Mutations in an antibody Fv against a periplasmic copper-binding protein

The starting design was an antibody Fv that sat across several loops and strands of its target, a periplasmic copper-binding protein from Pseudomonadota. All structures and binding effects described here were computed rather than measured.

Target: MVKGEVKKIDEPAGKITMKHGPIKNLDMDEDGMTMVFRVQDPAMLKQVKVGDKVQFQAERATAGITVTKIEKQK

Starting design: VH: EVQLVESGGGLVQPGRSLRLSCTASGFTFSDYIMDWVRQAPGKGLEWVAEIERKSKNYHTEYAESVKGRFTISRDDSKSIVYLQMNSLRTEDTALYYCTRPKLSEERPGLPLGFGVWGKGTTVTVSS VL: DIQMTQSPSSVSASVGDRVTITCRASQSVIKFLNWYQQKPGKAPKLLIYKASNLQSGVPSRFSGSGSGTDFTLTISSLQPEDFASYFCQQELYEGITFGGGTKVEME

Modelled complex:
Amino acid sequence: MVKGEVKKIDEPAGKITMKHGPIKNLDMDEDGMTMVFRVQDPAMLKQVKVGDKVQFQAERATAGITVTKIEKQK
Amino acid sequence: EVQLVESGGGLVQPGRSLRLSCTASGFTFSDYIMDWVRQAPGKGLEWVAEIERKSKNYHTEYAESVKGRFTISRDDSKSIVYLQMNSLRTEDTALYYCTRPKLSEERPGLPLGFGVWGKGTTVTVSS
Amino acid sequence: DIQMTQSPSSVSASVGDRVTITCRASQSVIKFLNWYQQKPGKAPKLLIYKASNLQSGVPSRFSGSGSGTDFTLTISSLQPEDFASYFCQQELYEGITFGGGTKVEME
């Protein structure tokens, strides 16, 4: 799971912008990067809001980097 | 030797169809993602379509410019990837390359650019 | 879509010159940017992957640098076989996008 902070949500496009820690399975070693992700399930976007601290999993797809799991951190 | 050889190009009128083939040799074809990339005369490169391995259920993706008109497929037993091009338009005129992405050793299946290219096959769509 | 802008569109140079080509992405692609060489009538050839990693068999006079939105391909001492077109390509966002190319030609 990767730590992140939700910066923007674009529900019509199925996308979420997050500032995040390293994503090792995607060969992304930098900390504090802000990126736009697609979501695998549109319902994920209704479970979070801008400013939330989250943990997530992502994988690479041809259409873009896709969030496969997301949860709020405590 | 790793080789990709495209065929099936030609001159066709708008609205017609063509099927391109790419014959692969020198590697375990079923282990690789395969792509089509095209280049219009005197222009840059444009990605067209991609097909995943059997282990990923042969999932496909398309550029928006061809979605609904083009279909990528593969036959792992013959080591061939196909591009079925329907409802062809003049803007589809290009040299069509078959490509094989470079895959990460540490993270298998993570593409790192197009490492192998064929010589291309020319499609001309003209009235 | 991510737009990839290369500059210059062409450059005239002599053997031995240092040549620098830039690529700018409309959004950060982190380090997921590749460089290709294409000679007239030939297929593209991968030179550099993931911004700075040299593909096997590519001469060490080629190097890549940058991250985020701004990337550079450098040829430290141009050789006769290096007169060609060069393309950048991102593979992080919304499919795969190539730059418009830079033609390196003999002065």

Numbering is sequential along each chain, and binder residues are labelled heavy or light. Heavy Trp47, Glu50 and Glu61 gathered around target Thr62, while CDR-L3 made backbone hydrogen bonds to the same stretch. Light Ile30, Phe32 and Leu92 covered a patch formed by target Met28, Met33, Met35 and Ile65. Salt bridges joined heavy Arg107 and light Lys50 to target Asp27, and light Glu94 to target Lys15. Each candidate was made from the template, meaning the best design so far, and compared with it.

Candidate 1. Light Glu94Ile with light Gly95Ser was predicted to diminish binding. In the template, these CDR-L3 residues made backbone hydrogen bonds with target Ala63 and Thr62, and the glutamate paired with target Lys15. The candidate could not be placed reliably, so lost charge and reduced backbone freedom were only possible causes. The starting design remained the template.

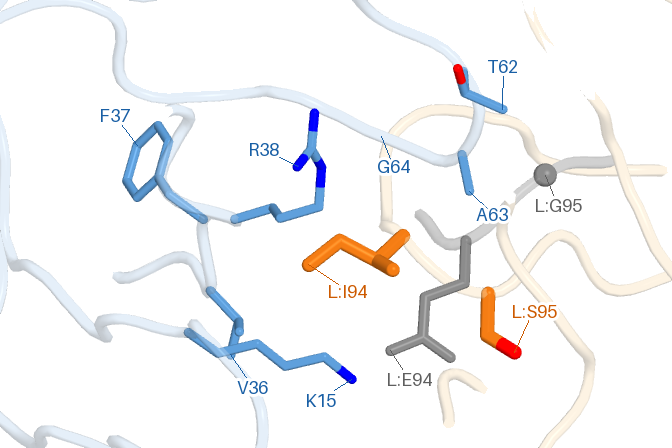
Light Glu94Ile and Gly95Ser, with old side chains in gray and new ones in orange, near target Lys15, Arg38, Thr62 and Ala63 in blue. In every panel, a dashed line is a polar contact in that particular model; some don't hold up in repeat predictions, and the text doesn't count them.

Candidate 2. With light Lys50Tyr and light Gly95Lys, the modelled interaction got weaker, and neither was kept. The first removed the CDR-L2 charge that met target Asp27, and the second added a long side chain where the backbone had bonded to target Thr62. Either could have been costly, but the pose was too uncertain to show new contacts.

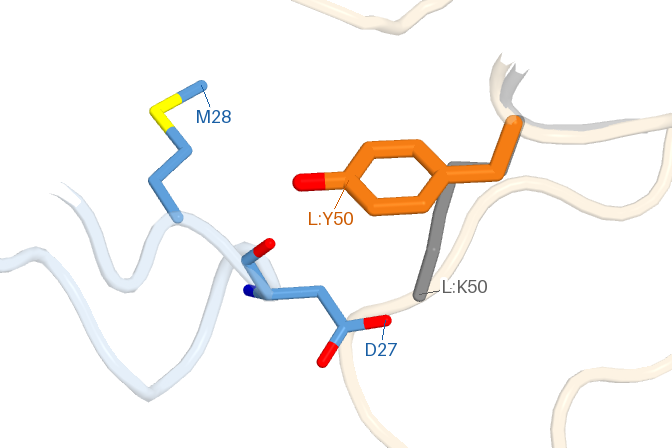
Light Lys50Tyr, laid onto the earlier pose, beside target Asp27 and Met28.

Candidate 3. Light Leu92Phe plus light Glu94Trp was predicted to be harmless, with no clear gain. The phenylalanine retained target Met35 and Ile65 and also reached target Met28. The tryptophan traded the salt bridge for packing against target Lys15 and Arg38, keeping the backbone bond to target Ala63. Added contact may have offset the lost charge pair. The template stayed.

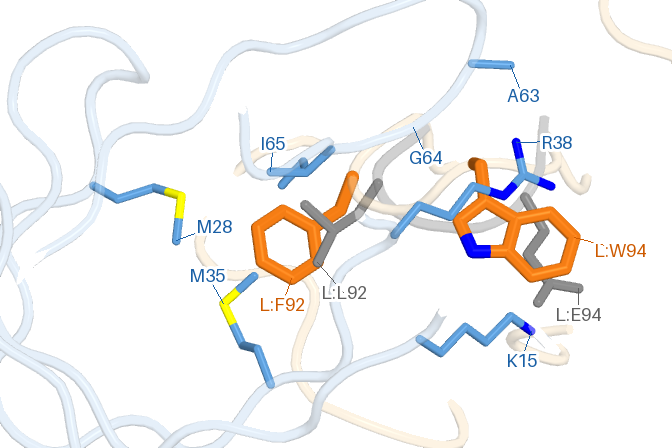
Light Leu92Phe and Glu94Trp among target Lys15, Met28, Met35, Arg38 and Ile65.

Candidate 4. The design carrying heavy Glu50Gln and light Phe32Leu was expected to be a weaker binder and was dropped. The CDR-H2 glutamate had hydrogen-bonded to target Thr62, and the CDR-L1 ring had rested on target Met28. No dependable pose emerged, and the effects of removing the charge and the ring could not be separated.

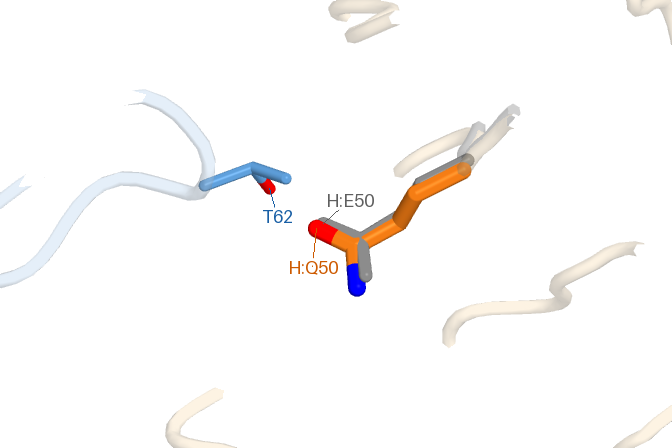
Heavy Glu50Gln, laid onto the earlier pose, beside target Thr62.

Candidate 5. Light Leu92Ile and light Glu94His left predicted binding about the same, so the template stood. The isoleucine held target Ile65 and exchanged target Met35 for Met28. The histidine lay against target Lys15 and Val36, without the former salt bridge or backbone bond, suggesting that neither was essential here.

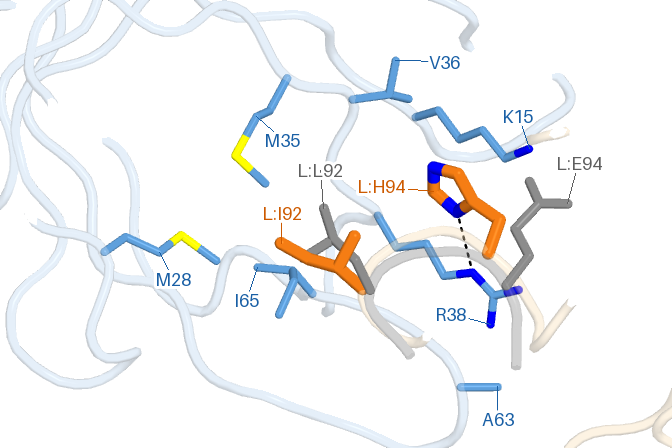
Light Leu92Ile and Glu94His with target Lys15, Met28, Met35, Val36 and Ile65.

Candidate 6. Light Glu91Arg was predicted to be neutral and was not adopted. Both residues made a backbone hydrogen bond to target Arg60, which may explain why this CDR-L3 position tolerated charge reversal. Elsewhere, light Lys31 gained contact with target Asp27, while heavy Glu50 lost its hydrogen bond to target Thr62.

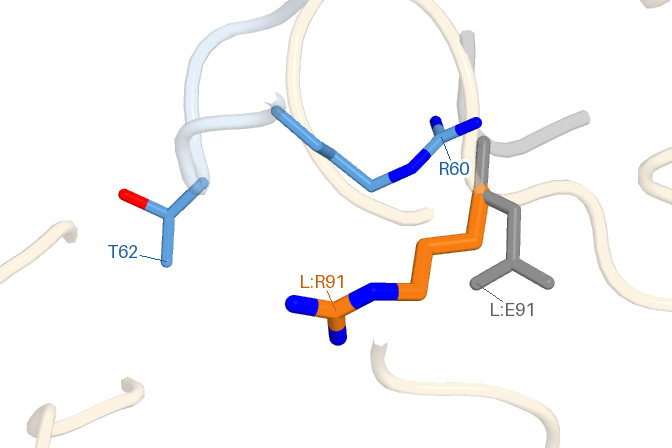
Light Glu91Arg near target Arg60 and Thr62.

Candidate 7. Heavy Glu50Asp with light Ile30Thr made little difference to the modelled interaction. The shorter acid still touched target Thr62, and heavy Glu52 took over the hydrogen bond, perhaps compensating. The smaller, more polar threonine kept only Met33 of the three target methionines, at no evident net cost. The template was unchanged.

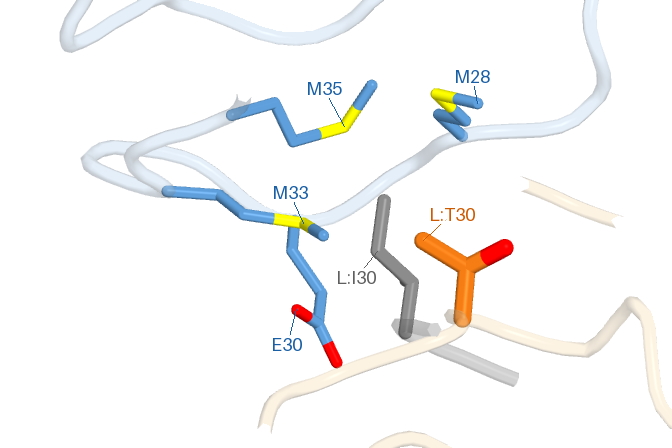
Light Ile30Thr beside target Met28, Glu30, Met33 and Met35.

Candidate 8. Light Tyr93His was predicted to boost binding greatly, and this candidate became the template. The CDR-L3 tyrosine had only grazed target Met35 and Val36, whereas histidine settled against that methionine and the pose shifted. Heavy Glu61 gained a salt bridge to target Arg38, heavy Trp47 reached target Ala63, and light Ser28 hydrogen-bonded to target Glu30, although some packing on target Lys24 and Ile65 was lost. The smaller ring may have let the whole Fv seat better.

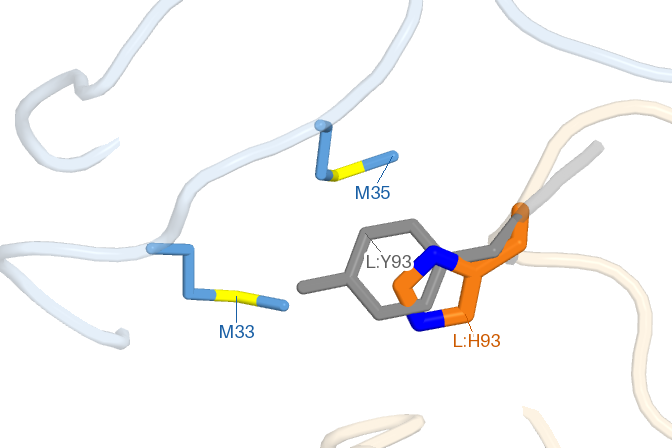
Light Tyr93His near target Met33 and Met35, with the old binder laid onto the new pose.

Candidate 9. Heavy Lys56Trp was predicted to be harmful and was discarded. This CDR-H2 lysine formed a salt bridge with target Glu59 in the template. Tryptophan leaned on target Glu59 and Ala61 instead, and a neutral ring was apparently a poor substitute for a complementary charge.

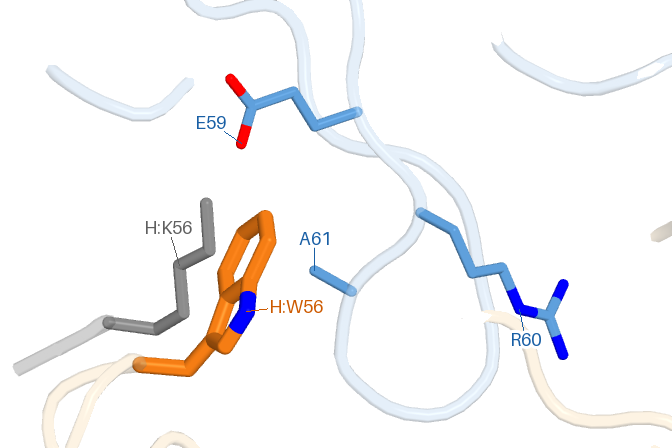
Heavy Lys56Trp beside target Glu59, Arg60 and Ala61.

Candidate 10. Light Phe32Ile made the modelled interaction weaker, so the template kept phenylalanine. Its ring had covered target Asp27 and Met28, while isoleucine merely brushed target Arg60. The branched side chain probably lacked the reach and flat face to fit that loop.

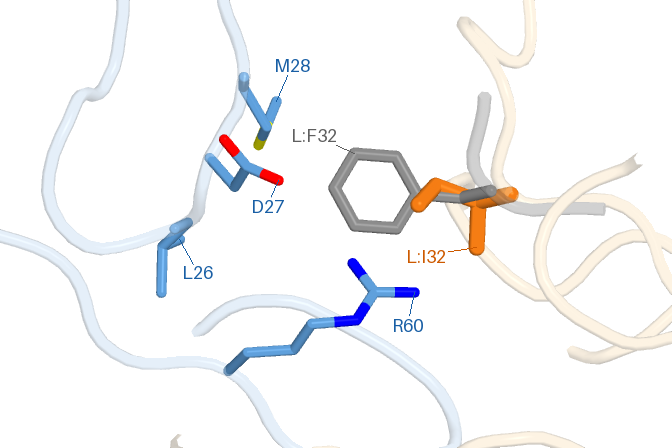
Light Phe32Ile with target Leu26, Asp27, Met28 and Arg60.

Candidate 11. Light Ser28Tyr together with light His93Phe was expected to give a much weaker binder and was rejected. The CDR-L1 tyrosine replaced a hydrogen bond to target Glu30 with packing on target Met33, and light Ile30 lost contact with both. Phenylalanine touched target Met35, as histidine had. Crowding in CDR-L1 or the loss of histidine's small polar ring could each have contributed.

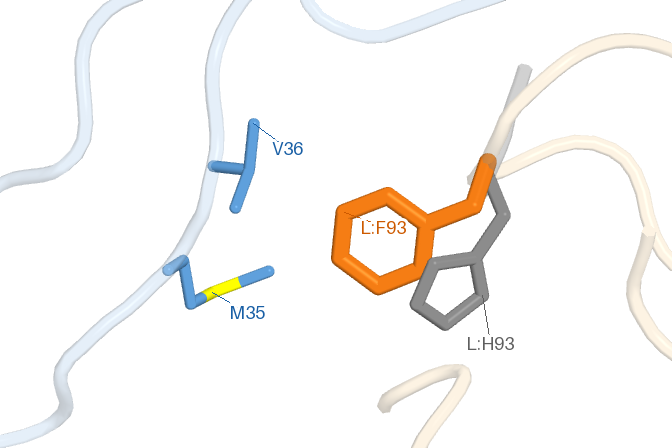
Light His93Phe near target Met35 and Val36, with the old binder laid onto the new pose.

Candidate 12. Heavy Glu52Gln and heavy Lys56Ser, both in CDR-H2, were predicted to diminish binding, leaving the template in place. Glutamine made fuller contact with target Ala61 than glutamate had, but serine found no lasting partner. As in candidate 9, the salt bridge to target Glu59 disappeared, making its loss the likelier cause.

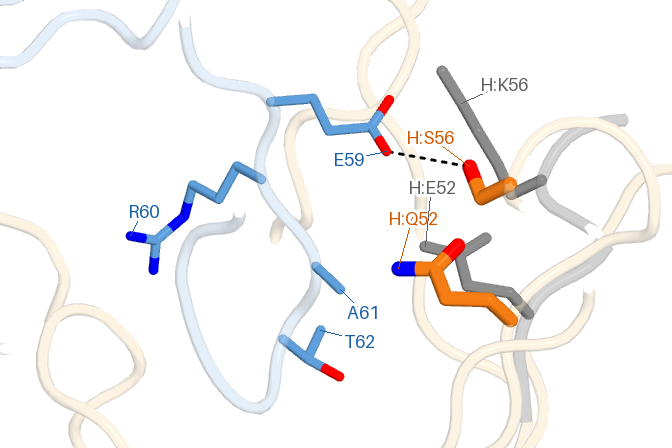
Heavy Glu52Gln and Lys56Ser along target Glu59, Arg60, Ala61 and Thr62.

Candidate 13. Light Glu91Asp was predicted to be harmless but no improvement, and was not carried forward. The backbone hydrogen bond to target Arg60 survived the shortening of the acid, consistent with the earlier tolerance of arginine.

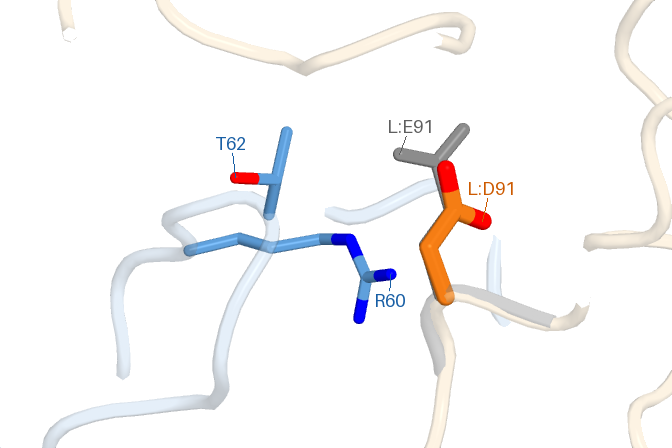
Light Glu91Asp near target Arg60 and Thr62.

Candidate 14. Light Glu91Asn with light Ile96Ala was predicted to be helpful, and both entered the template. Asparagine kept the backbone bond to target Arg60 and added contact with target Thr62, while alanine still touched target Ala63. Heavy Glu64 gained a salt bridge to target Lys15, and heavy Leu110 met target Leu26. A trimmer CDR-L3 may have allowed a closer fit, though neither mutation was tested alone.

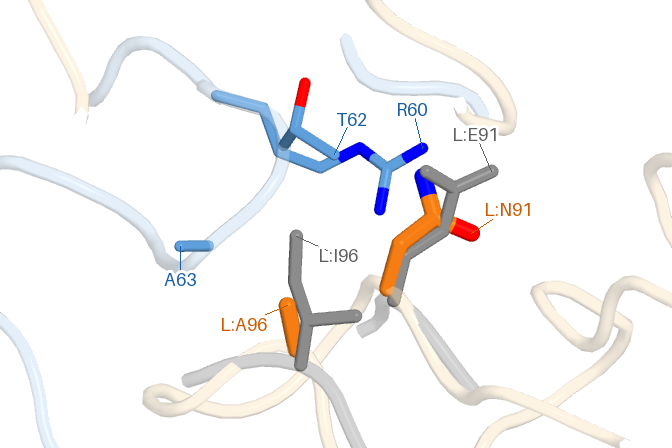
Light Glu91Asn and Ile96Ala beside target Arg60, Thr62 and Ala63.

Candidate 15. With light Asn91Ser and light Gly95Trp, the modelled interaction got weaker, and the pair was dropped. Serine lost target Thr62 and scarcely reached target Arg60. Tryptophan made no steady contact where glycine had bonded to the backbone of target Ala63, and the heavy Glu64 salt bridge vanished. Together with candidates 1 and 2, this suggested that a side chain fitted poorly at light position 95.

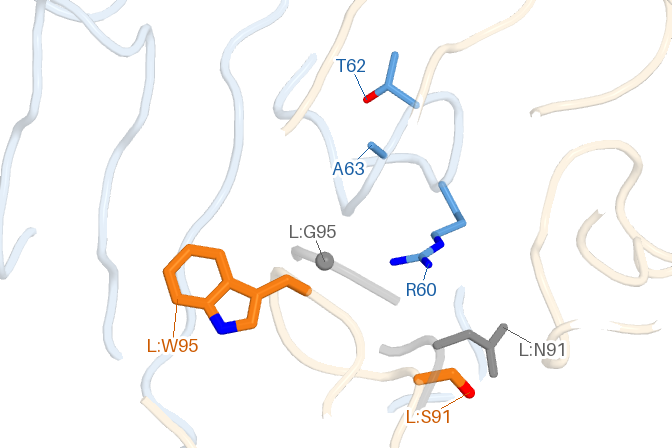
Light Asn91Ser and Gly95Trp beside target Arg60, Thr62 and Ala63.

Candidate 16. Heavy Glu50Phe plus heavy Glu52Gln was expected to make a stronger binder, and both were kept. The phenylalanine gave up hydrogen bonds to target Thr62 and lay against target Ala61 and Ala63, plausible partners for a nonpolar ring. Heavy Asp35 now hydrogen-bonded to that threonine and heavy Ile33 packed alongside, although light Asn91 and Gly95 lost their backbone bonds. The glutamine, like its predecessor, only skimmed target Ala61, but its share of the gain was not isolated.

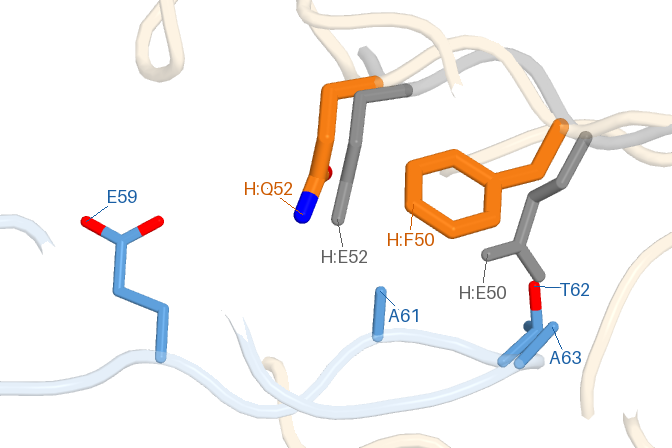
Heavy Glu50Phe and Glu52Gln with target Glu59, Ala61, Thr62 and Ala63.

Candidate 16 was the best design overall, with a confidently modelled interface, and was predicted to bind far more strongly than the start. It carried light Glu91Asn, Tyr93His and Ile96Ala, and heavy Glu50Phe and Glu52Gln.

Final design: VH: EVQLVESGGGLVQPGRSLRLSCTASGFTFSDYIMDWVRQAPGKGLEWVAFIQRKSKNYHTEYAESVKGRFTISRDDSKSIVYLQMNSLRTEDTALYYCTRPKLSEERPGLPLGFGVWGKGTTVTVSS VL: DIQMTQSPSSVSASVGDRVTITCRASQSVIKFLNWYQQKPGKAPKLLIYKASNLQSGVPSRFSGSGSGTDFTLTISSLQPEDFASYFCQQNLHEGATFGGGTKVEME

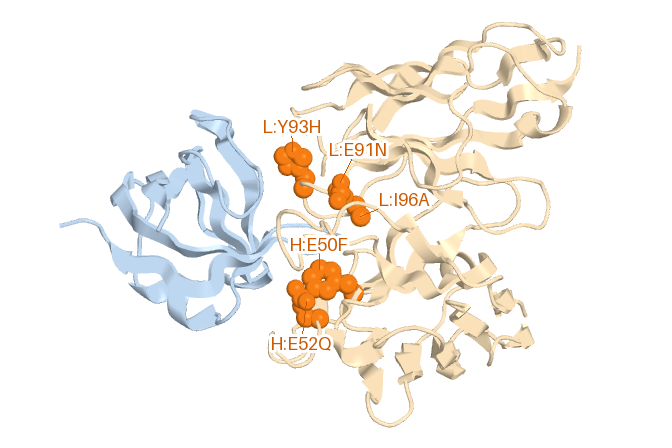
The whole final complex, with the target in pale blue, the binder in pale orange and side chains that differ from the start as orange spheres.

Against this target, the predictions favored a largely nonpolar pocket for the target loop from Ala61 to Ala63. Heavy Ile33, Trp47, Phe50, Pro101, Pro111 and Phe114 lined it along with light Ala96, and heavy Asp35 supplied a hydrogen bond. Over the target methionines, they favored an aromatic ring at light 32 and histidine at light 93, the clearest single gain, with light Ile30 and Leu92 alongside. Complementary charges completed the interface: heavy Lys56 for target Glu59, light Lys50 for target Asp27, and heavy Glu61, heavy Glu64 and light Glu94 for the basic target residues Lys15 and Arg38.

Light positions 91, 92 and 94 tolerated varied side chains, though extra bulk there brought no predicted benefit. The predictions argued against removing the positive charge at heavy 56 or the ring at light 32. On the evidence of paired mutations only, they also disfavored replacing light Gly95, or combining tyrosine at light 28 with phenylalanine at light 93.